# Editing a nanobody against TolA

The target is the cell envelope integrity inner membrane protein TolA.

Target sequence: MNRKVYLLAATLLIGCQGNDQQSQKQKQEFRVVNSWANDFINAVMGDFSDINEYAGRSCTIRVHQPKGSHKITGMRVVEGDTRLCIAATKAIQAASDKGVLPLTPGPVGEEFPLDINP

Starting nanobody, numbered sequentially rather than by an antibody scheme: DVQLVESGGGSVQAGGSLRLSCAASGKTDKIFLMGWFRQAPGKEREGVAAGQTFSDITYYADSVKGRFTVSLDNAENTVYLQMNSLKPEDTALYYCAASHAVYILEIKPSDFDYWGQGTQVTVSS

Here is the predicted structure of the unmutated complex.
């Protein structure tokens, strides 16, 4: 039994089985994550009435939200416009305090980026 | 880069007061938390107090609540620690720290990105 045969068989079995099941799982996870992302942004926008003041600016915030919680436990600014980032963190905190943030789905870790581009 | 310079450390008798200052310089526009840690010889560095640079939200370790007050002067990029009713167990090297984090649950070293060199506080019986 040679490494050449072993690697080929392992690659084909893992690849075919993994790719087919992984592809369907990835498609389902993509839909779940996109639906969740839309719900999250909508909840944050409910407390972000002045967002138009920041048109053309961007902010990336890394958020920590434990599984099973409607509330965040941490936020870090990664990059972006300082004024927008402060306004965005206030809106996220307000949504968290109201308990209106959606639960994070299984495919999403407890720490995730949020990109804000008004 | 952010640079932090502490001052105000020294020696005082128990029951006394000290005020620490820490000035931040450099790229401070994304510093959203500033605060204080301390480390006594042979012990782990522990959080003391911190505050948001853009609001009045502050955080305190249970051991210092009611005795210590953190405050920030955002115009000067400076954080202060007013330490009242000092006890010998407050003796430690006090570090200023700053962070890109905006919100935390408790004051942990892993949440802070920049550190000062420390200023010694000694409280004698």
């Amino acid at each position: 039994m040679n490494r050449k045969v072993y690697l080929l068989a392992a690659t084909l079995l893992i690849g075919c089985q993994g790719n087919d099941q992984q592809s369907q799982k990835q498609k389902q996870e993509f839909r779940v994550v996109n639906s969740w992302a839309n719900d999250f942004i909508n909840a944050v926008m409910g407390d972000f009435s002045d967002i138009n003041e920041y048109a053309g600016r961007s902010c990336t915030i890394r958020v920590h939200q434990p599984k099973g919680s409607h509330k965040i436990t941490g936020m870090r600014v990664v990059e972006g416009d300082t004024r927008l980032c402060i306004a965005a963190t206030k809106a996220i905190q307000a949504a968290s305090d109201k308990g209106v943030l959606p639960l994070t789905p299984g495919p999403v870790g407890e720490e995730f980026p949020l990109d804000i581009n008004p | 880069d952010v640079q932090l310079v502490e001052s105000g450390g020294g020696s005082v008798q128990a029951g006394g007061s000290l005020r620490l200052s820490c000035a931040a310089s450099g790229k401070t526009d994304k510093i959203f938390l500033m605060g204080w840690f301390r480390q006594a010889p042979g012990k782990e560095r522990e959080g003391v107090a911190a505050g948001q640079t853009f609001s009045d939200i502050t955080y305190y370790a249970d051991s210092v609540k009611g005795r210590f007050t953190v405050s920030l002067d955002n115009a000067e990029n400076t954080v202060y620690l007013q330490m009242n009713s000092l006890k010998p167990e407050d003796t430690a090297l006090y570090y200023c720290a700053a962070s890109h984090a905006v919100y935390i649950l408790e004051i942990k070293p892993s949440d802070f990105d920049y550190w000062g060199q420390g200023t010694q506080v000694t409280v004698s019986s």

All structures and binding outcomes here are computed predictions, with no experimental measurement behind them.

## 1. Mutant H100→F

The binder's H100, in CDR3, makes a backbone-to-backbone hydrogen bond with V77, on a strand of the target. The H100→F change is predicted to hurt binding, so the starting sequence remains the working design.

The mutant has no reliable placement on the target. Phenylalanine offers the same backbone groups as histidine, so the lost bonding partner cannot simply be blamed. Its larger, nonpolar ring may suit the loop less well, but the contacts do not settle this.

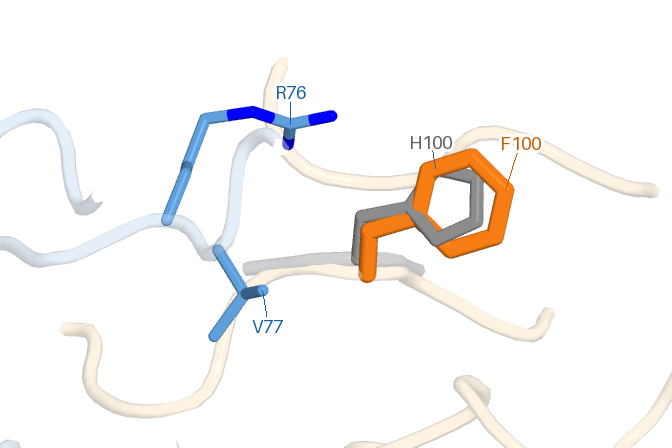
H100→F beside target R76 and V77, with the old side chain in gray, the new one in orange and the target's residues in blue. In every panel, a dashed line is a polar contact in that particular model; the discussion ignores those that don't recur across predictions.

## 2. Mutant S99→D

The binder's S99, also in CDR3, only grazes target R76. Following S99→D, predicted binding is reduced, and the edit is dropped.

The model cannot settle on a bound arrangement. An acid near an arginine looks attractive, but a salt bridge needs suitable geometry, and R76 already pairs with the binder's D113. The extra charge may instead disturb the base of the loop.

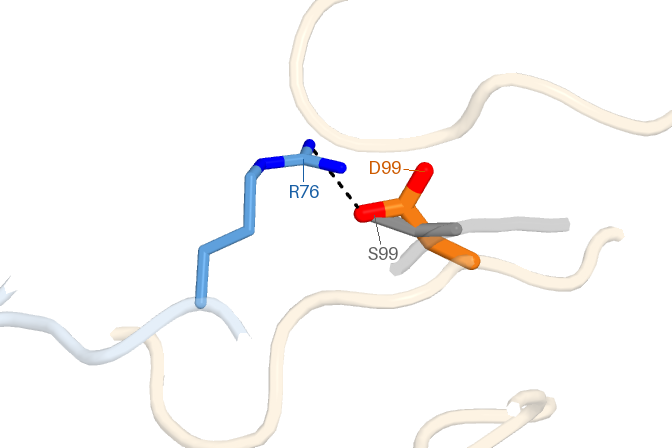
S99→D shown with target R76.

## 3. Mutant D111→E

In CDR3, the binder's D111 hydrogen-bonds through its backbone to target R76. The D111→E mutant has a predicted affinity similar to that of the working design, which stays as it is.

E111 makes only slight contact with R76, and the hydrogen bond is no longer seen. That bond may contribute little, or keeping a negative charge nearby may be enough.

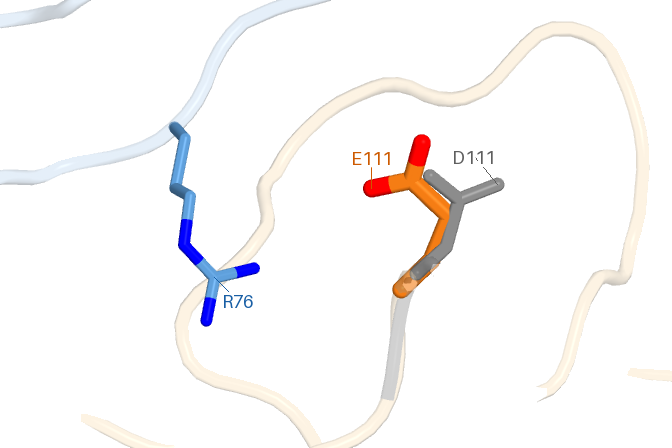
D111→E shown with target R76.

## 4. Mutant I57→H

The binder's I57 sits in CDR2 and has no consistent contact with the target. Computed affinity following I57→H turns out higher, and this mutant becomes the working design.

H57 brushes Q93 on the target's helix. Elsewhere, the binder's F32 gains packing against target T82, while its D29 loses a hydrogen bond to that same threonine. A polar ring may suit the neighborhood of a glutamine better than isoleucine does, or the binder may sit a little differently. Such light contact does not establish the cause.

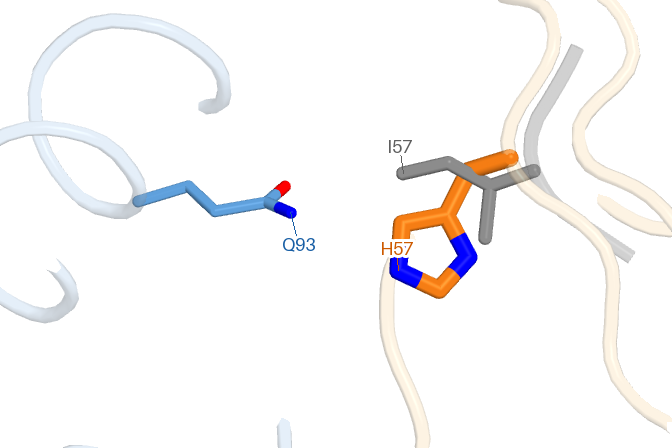
I57→H shown with target Q93.

## 5. Mutant A101→Q

The binder's A101, in CDR3, lies lightly against target M75 and R76. Placing glutamine here is predicted to weaken binding greatly, and alanine is retained.

No dependable complex emerges. The residues on either side of A101 bond to the target's strand through their backbones in the starting design, an arrangement that requires close approach. A methyl group fits there, whereas a long glutamine probably crowds it.

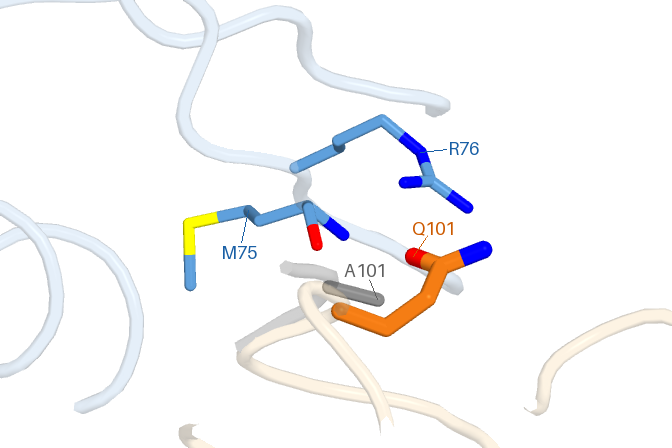
A101→Q shown with target M75 and R76.

## 6. Mutant F32→D

In CDR1, the binder's F32 rests against target V77, T82 and I86, spanning the strand and the helix. In the modelled complex, the F32→D mutant binds far less favorably than the working design and is discarded.

Its position on the target becomes uncertain. The likely reason is that phenylalanine covers a largely hydrophobic patch. Aspartate covers much less of it and would have to shed water from its charge with no positive partner among those residues.

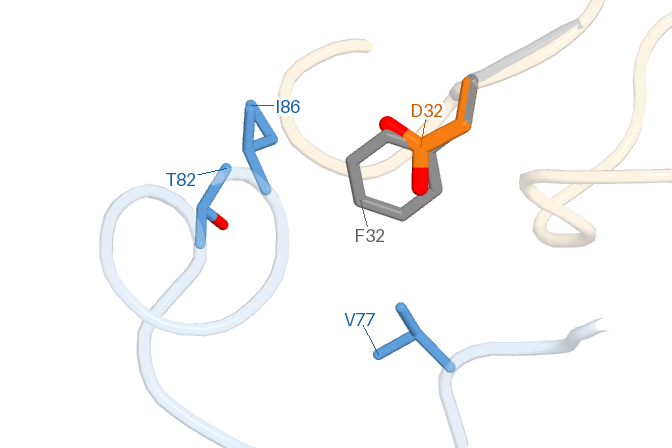
F32→D laid onto the earlier design's pose, with target V77, T82 and I86.

## 7. Mutant S99→D, with H57 present

This edit recurs in the working design that now carries H57, where the binder's S99 still just reaches target R76. The change is predicted to hurt binding severely, so serine stays.

Again there is no trustworthy bound structure. The same direction of effect in both backgrounds suggests a local problem with aspartate, whether its charge or its shape.

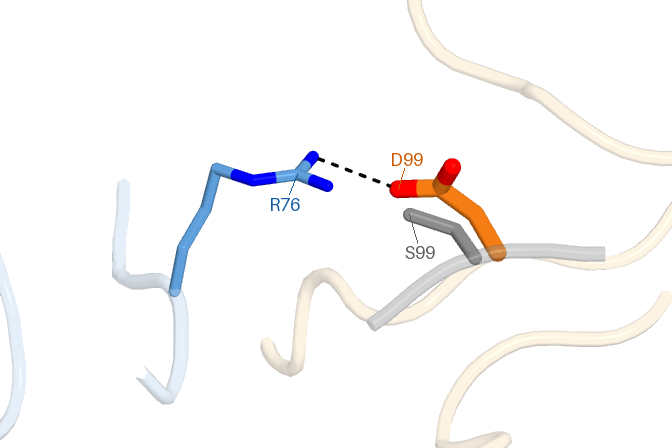
S99→D in the H57 background, shown with target R76.

## 8. Mutant D29→E

The binder's D29, in CDR1, now makes only a glancing contact with target T82. Following D29→E, predicted binding is essentially unaltered, and the working design keeps D29.

E29 touches T82 just as lightly. This position probably lies at the rim of the interface, where either acid can remain in water and an extra methylene matters little.

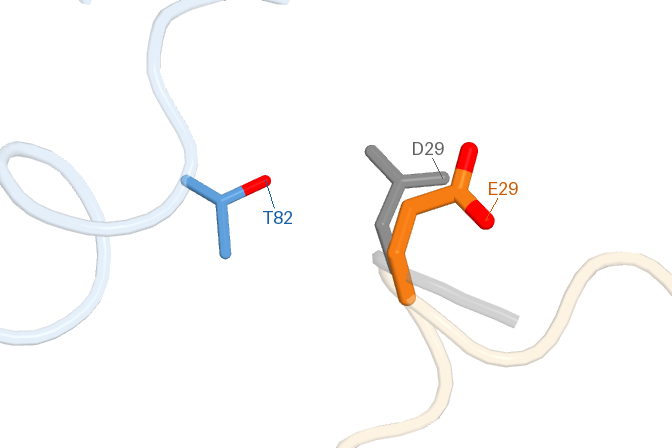
D29→E shown with target T82.

## 9. Mutant K30→Y

Next along CDR1, the binder's K30 hydrogen-bonds to target T82 and to the backbone of target G80, a loop residue. Predicted affinity for the K30→Y mutant is lower than for the working design, and the edit is not kept.

The mutant cannot be placed with confidence. Lysine has a flexible chain ending in a charged group that can donate several hydrogen bonds. A rigid tyrosine ring with a single hydroxyl probably cannot reach the same acceptors.

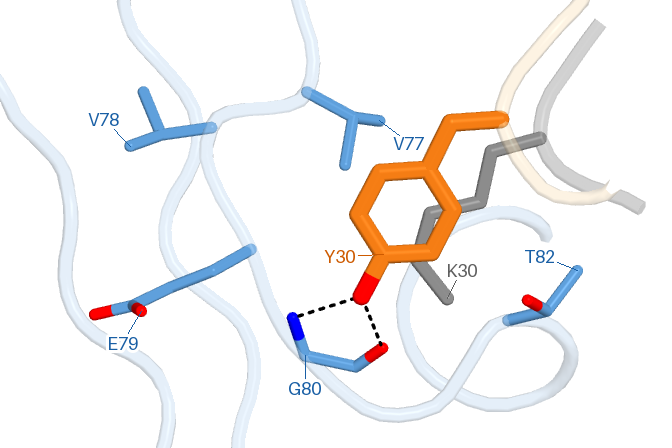
K30→Y beside target V77, V78, E79, G80 and T82.

## 10. Mutant I104→L

The binder's I104, in CDR3, skims T73 on the target's strand. Computed affinity following I104→L comes out higher, so L104 joins H57 in the working design.

L104 lightly touches both T73 and G74, too small a difference to explain the result well. Leucine has the same size as isoleucine but branches farther from the backbone, which may let the loop settle more comfortably.

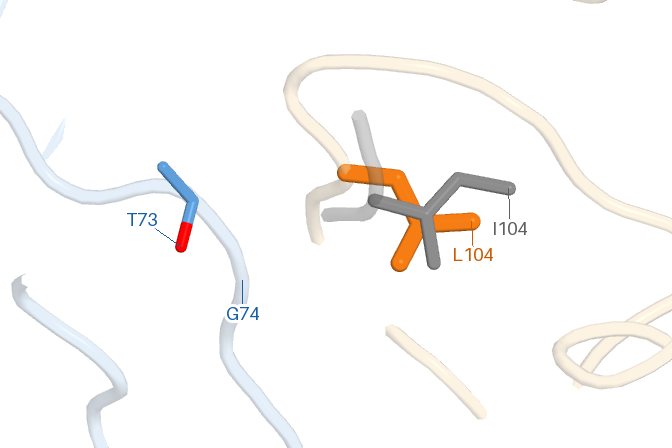
I104→L shown with target T73 and G74.

## 11. Mutant V102→D

In CDR3, the binder's V102 shares a backbone hydrogen bond with target M75 and packs against M75 and T89. Aspartate here is predicted to weaken binding sharply, and the working design is unchanged.

The model finds no convincing way to dock the mutant. Valine points between the target's strand and helix, where a carboxylate would probably be buried without compensation. Aspartate is also less suited to an extended strand conformation.

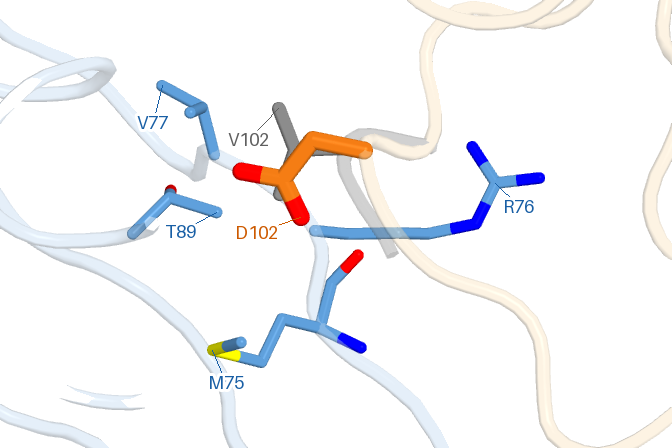
V102→D laid onto the earlier design's pose, with target M75, R76, V77 and T89.

## 12. Mutant D113→W

The binder's D113, late in CDR3, forms a salt bridge with target R76. The D113→W mutant is modelled to bind much less favorably than the working design and is set aside.

No well-defined complex results. Tryptophan can stack against arginine in some settings, but here it removes a charge pair and adds considerable bulk. Either could be responsible, and this mutant does not separate them.

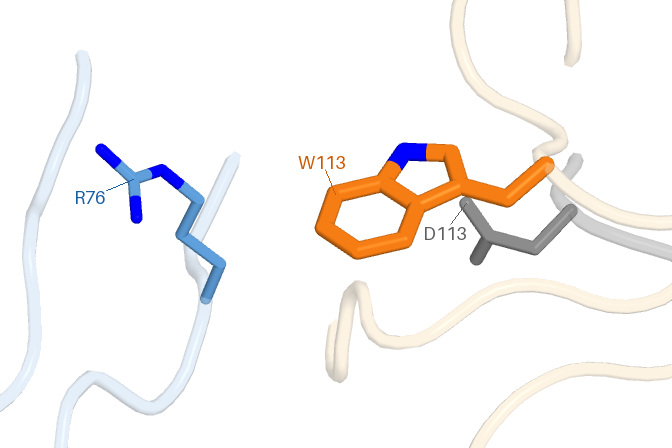
D113→W shown with target R76.

## 13. Mutant Y103→Q

The binder's Y103, in CDR3, lies across target I72, T73, G74, M75 and Q93, and its backbone hydrogen-bonds to that of M75. The Y103→Q change is predicted to hurt binding badly, so tyrosine remains.

The mutant's binding mode is unresolved. A glycine such as target G74 leaves an open surface that a flat ring can cover. Glutamine, narrower and more flexible, probably cannot replace that broad contact.

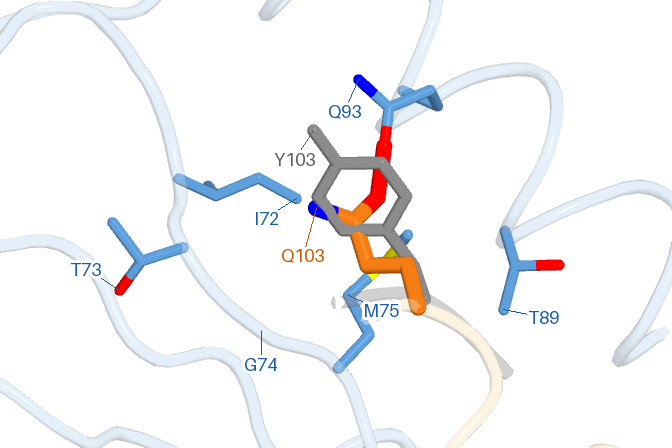
Y103→Q among target I72, T73, G74, M75, T89 and Q93.

## 14. Mutant V102→I

This edit returns to the binder's V102, with its backbone bond to target M75 and its packing against M75 and T89. Following V102→I, predicted binding is greatly enhanced, and I102 enters the working design alongside H57 and L104.

Isoleucine preserves those contacts and also reaches target V77 and I86. Its extra carbon appears to fill hydrophobic space between strand and helix, while it keeps the branching near the backbone that favors strand pairing.

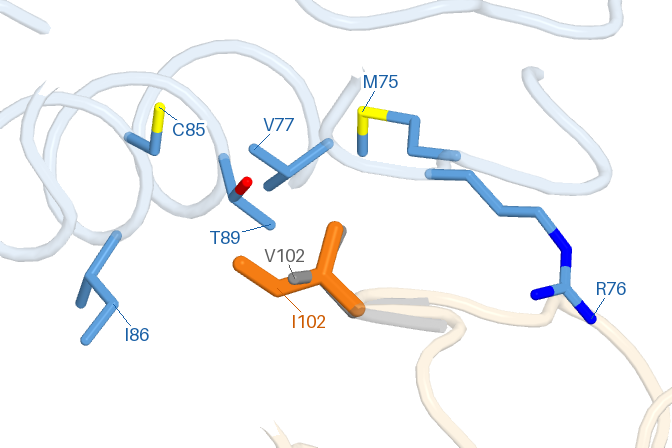
V102→I among target M75, R76, V77, C85, I86 and T89.

## 15. Mutant I102→N

The binder's I102 now packs against target M75, V77, I86 and T89 and keeps the backbone bond to M75. The I102→N mutant has a far lower predicted affinity than the working design, so isoleucine stays.

N102 retains the backbone bond and the contacts with M75 and T89. It even adds hydrogen bonds to target T89 and the backbone of target R76. However, it no longer packs against V77 or I86, and the binder's F32 and A101 lose their packing against target T82 and R76, respectively.

Buried hydrogen bonds largely replace ones that asparagine would have made with water, so they probably cannot repay the lost packing. Taken together, the residues tried here point to a pocket that prefers nonpolar filling.

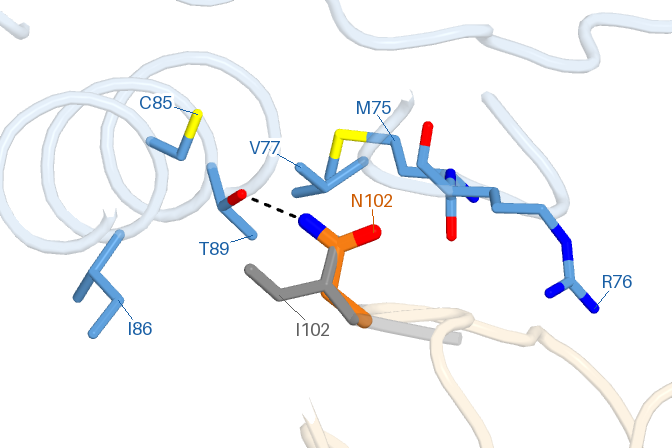
I102→N among target M75, R76, V77, C85, I86 and T89.

## 16. Mutant Y103→H

In the working design, the binder's Y103 covers target I72, G74, M75 and Q93 and bonds to the M75 backbone. Computed affinity following Y103→H turns out much lower, and the edit is dropped.

H103 holds the backbone bond and the packing against M75 and Q93, but loses I72 and G74. The binder's K30 regains its hydrogen bond to the backbone of target G80, evidently without making up the difference. Both glutamine and histidine are smaller and more polar than tyrosine, suggesting that this site needs a broad ring and that aromaticity alone is insufficient.

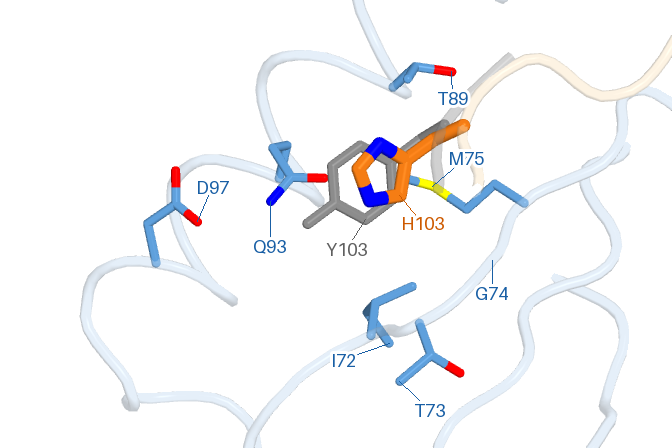
Y103→H among target I72, T73, G74, M75, T89, Q93 and D97.

## The resulting design

The best design overall carries I57→H, I104→L and V102→I. It is predicted to bind far better than the starting nanobody, and its interface is modelled with confidence.

Final sequence: DVQLVESGGGSVQAGGSLRLSCAASGKTDKIFLMGWFRQAPGKEREGVAAGQTFSDHTYYADSVKGRFTVSLDNAENTVYLQMNSLKPEDTALYYCAASHAIYLLEIKPSDFDYWGQGTQVTVSS

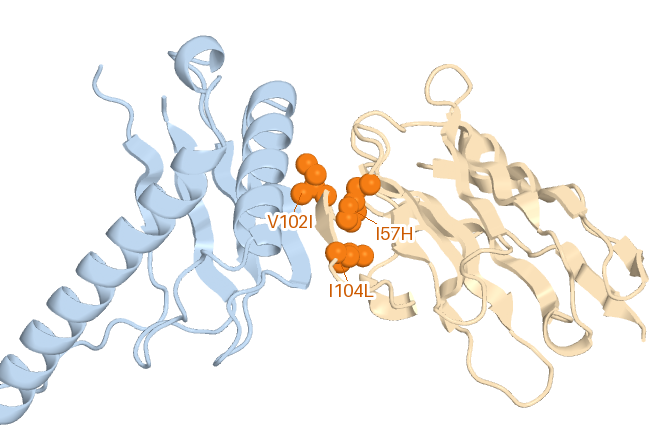
The whole final complex, with the target in pale blue, the binder in pale orange and the side chains that differ from the start as orange spheres.

## What TolA wants from a binder

The predictions favor a CDR3 that runs along the target's strand, with the binder's I102 and Y103 bonding to the backbone of M75 and its L105 to that of T73. Position 102 does best with isoleucine, which fills the space among target M75, V77, I86 and T89. Position 103 favors tyrosine's broad ring, and position 101 a small side chain.

On the target's helix, the modelled interface rests on the binder's F32, against T82 and I86, and its F54, against I86 and K90. Polar support comes from binder K30 to target T82, binder Q52 to target Q93, and the salt bridge from binder D113 to target R76. Of these, F54 and Q52 are untested by edits. H57 and L104 are favored for less clear reasons, while positions 29 and 111 accept either acid.

The predictions argue against aspartate at binder positions 32 and 99, charged or polar residues at 102, and smaller replacements for Y103. They also disfavor glutamine at 101 and aromatic replacements for K30, H100 or D113. Above all, they favor snug nonpolar packing between strand and helix over extra hydrogen bonds gained at its expense.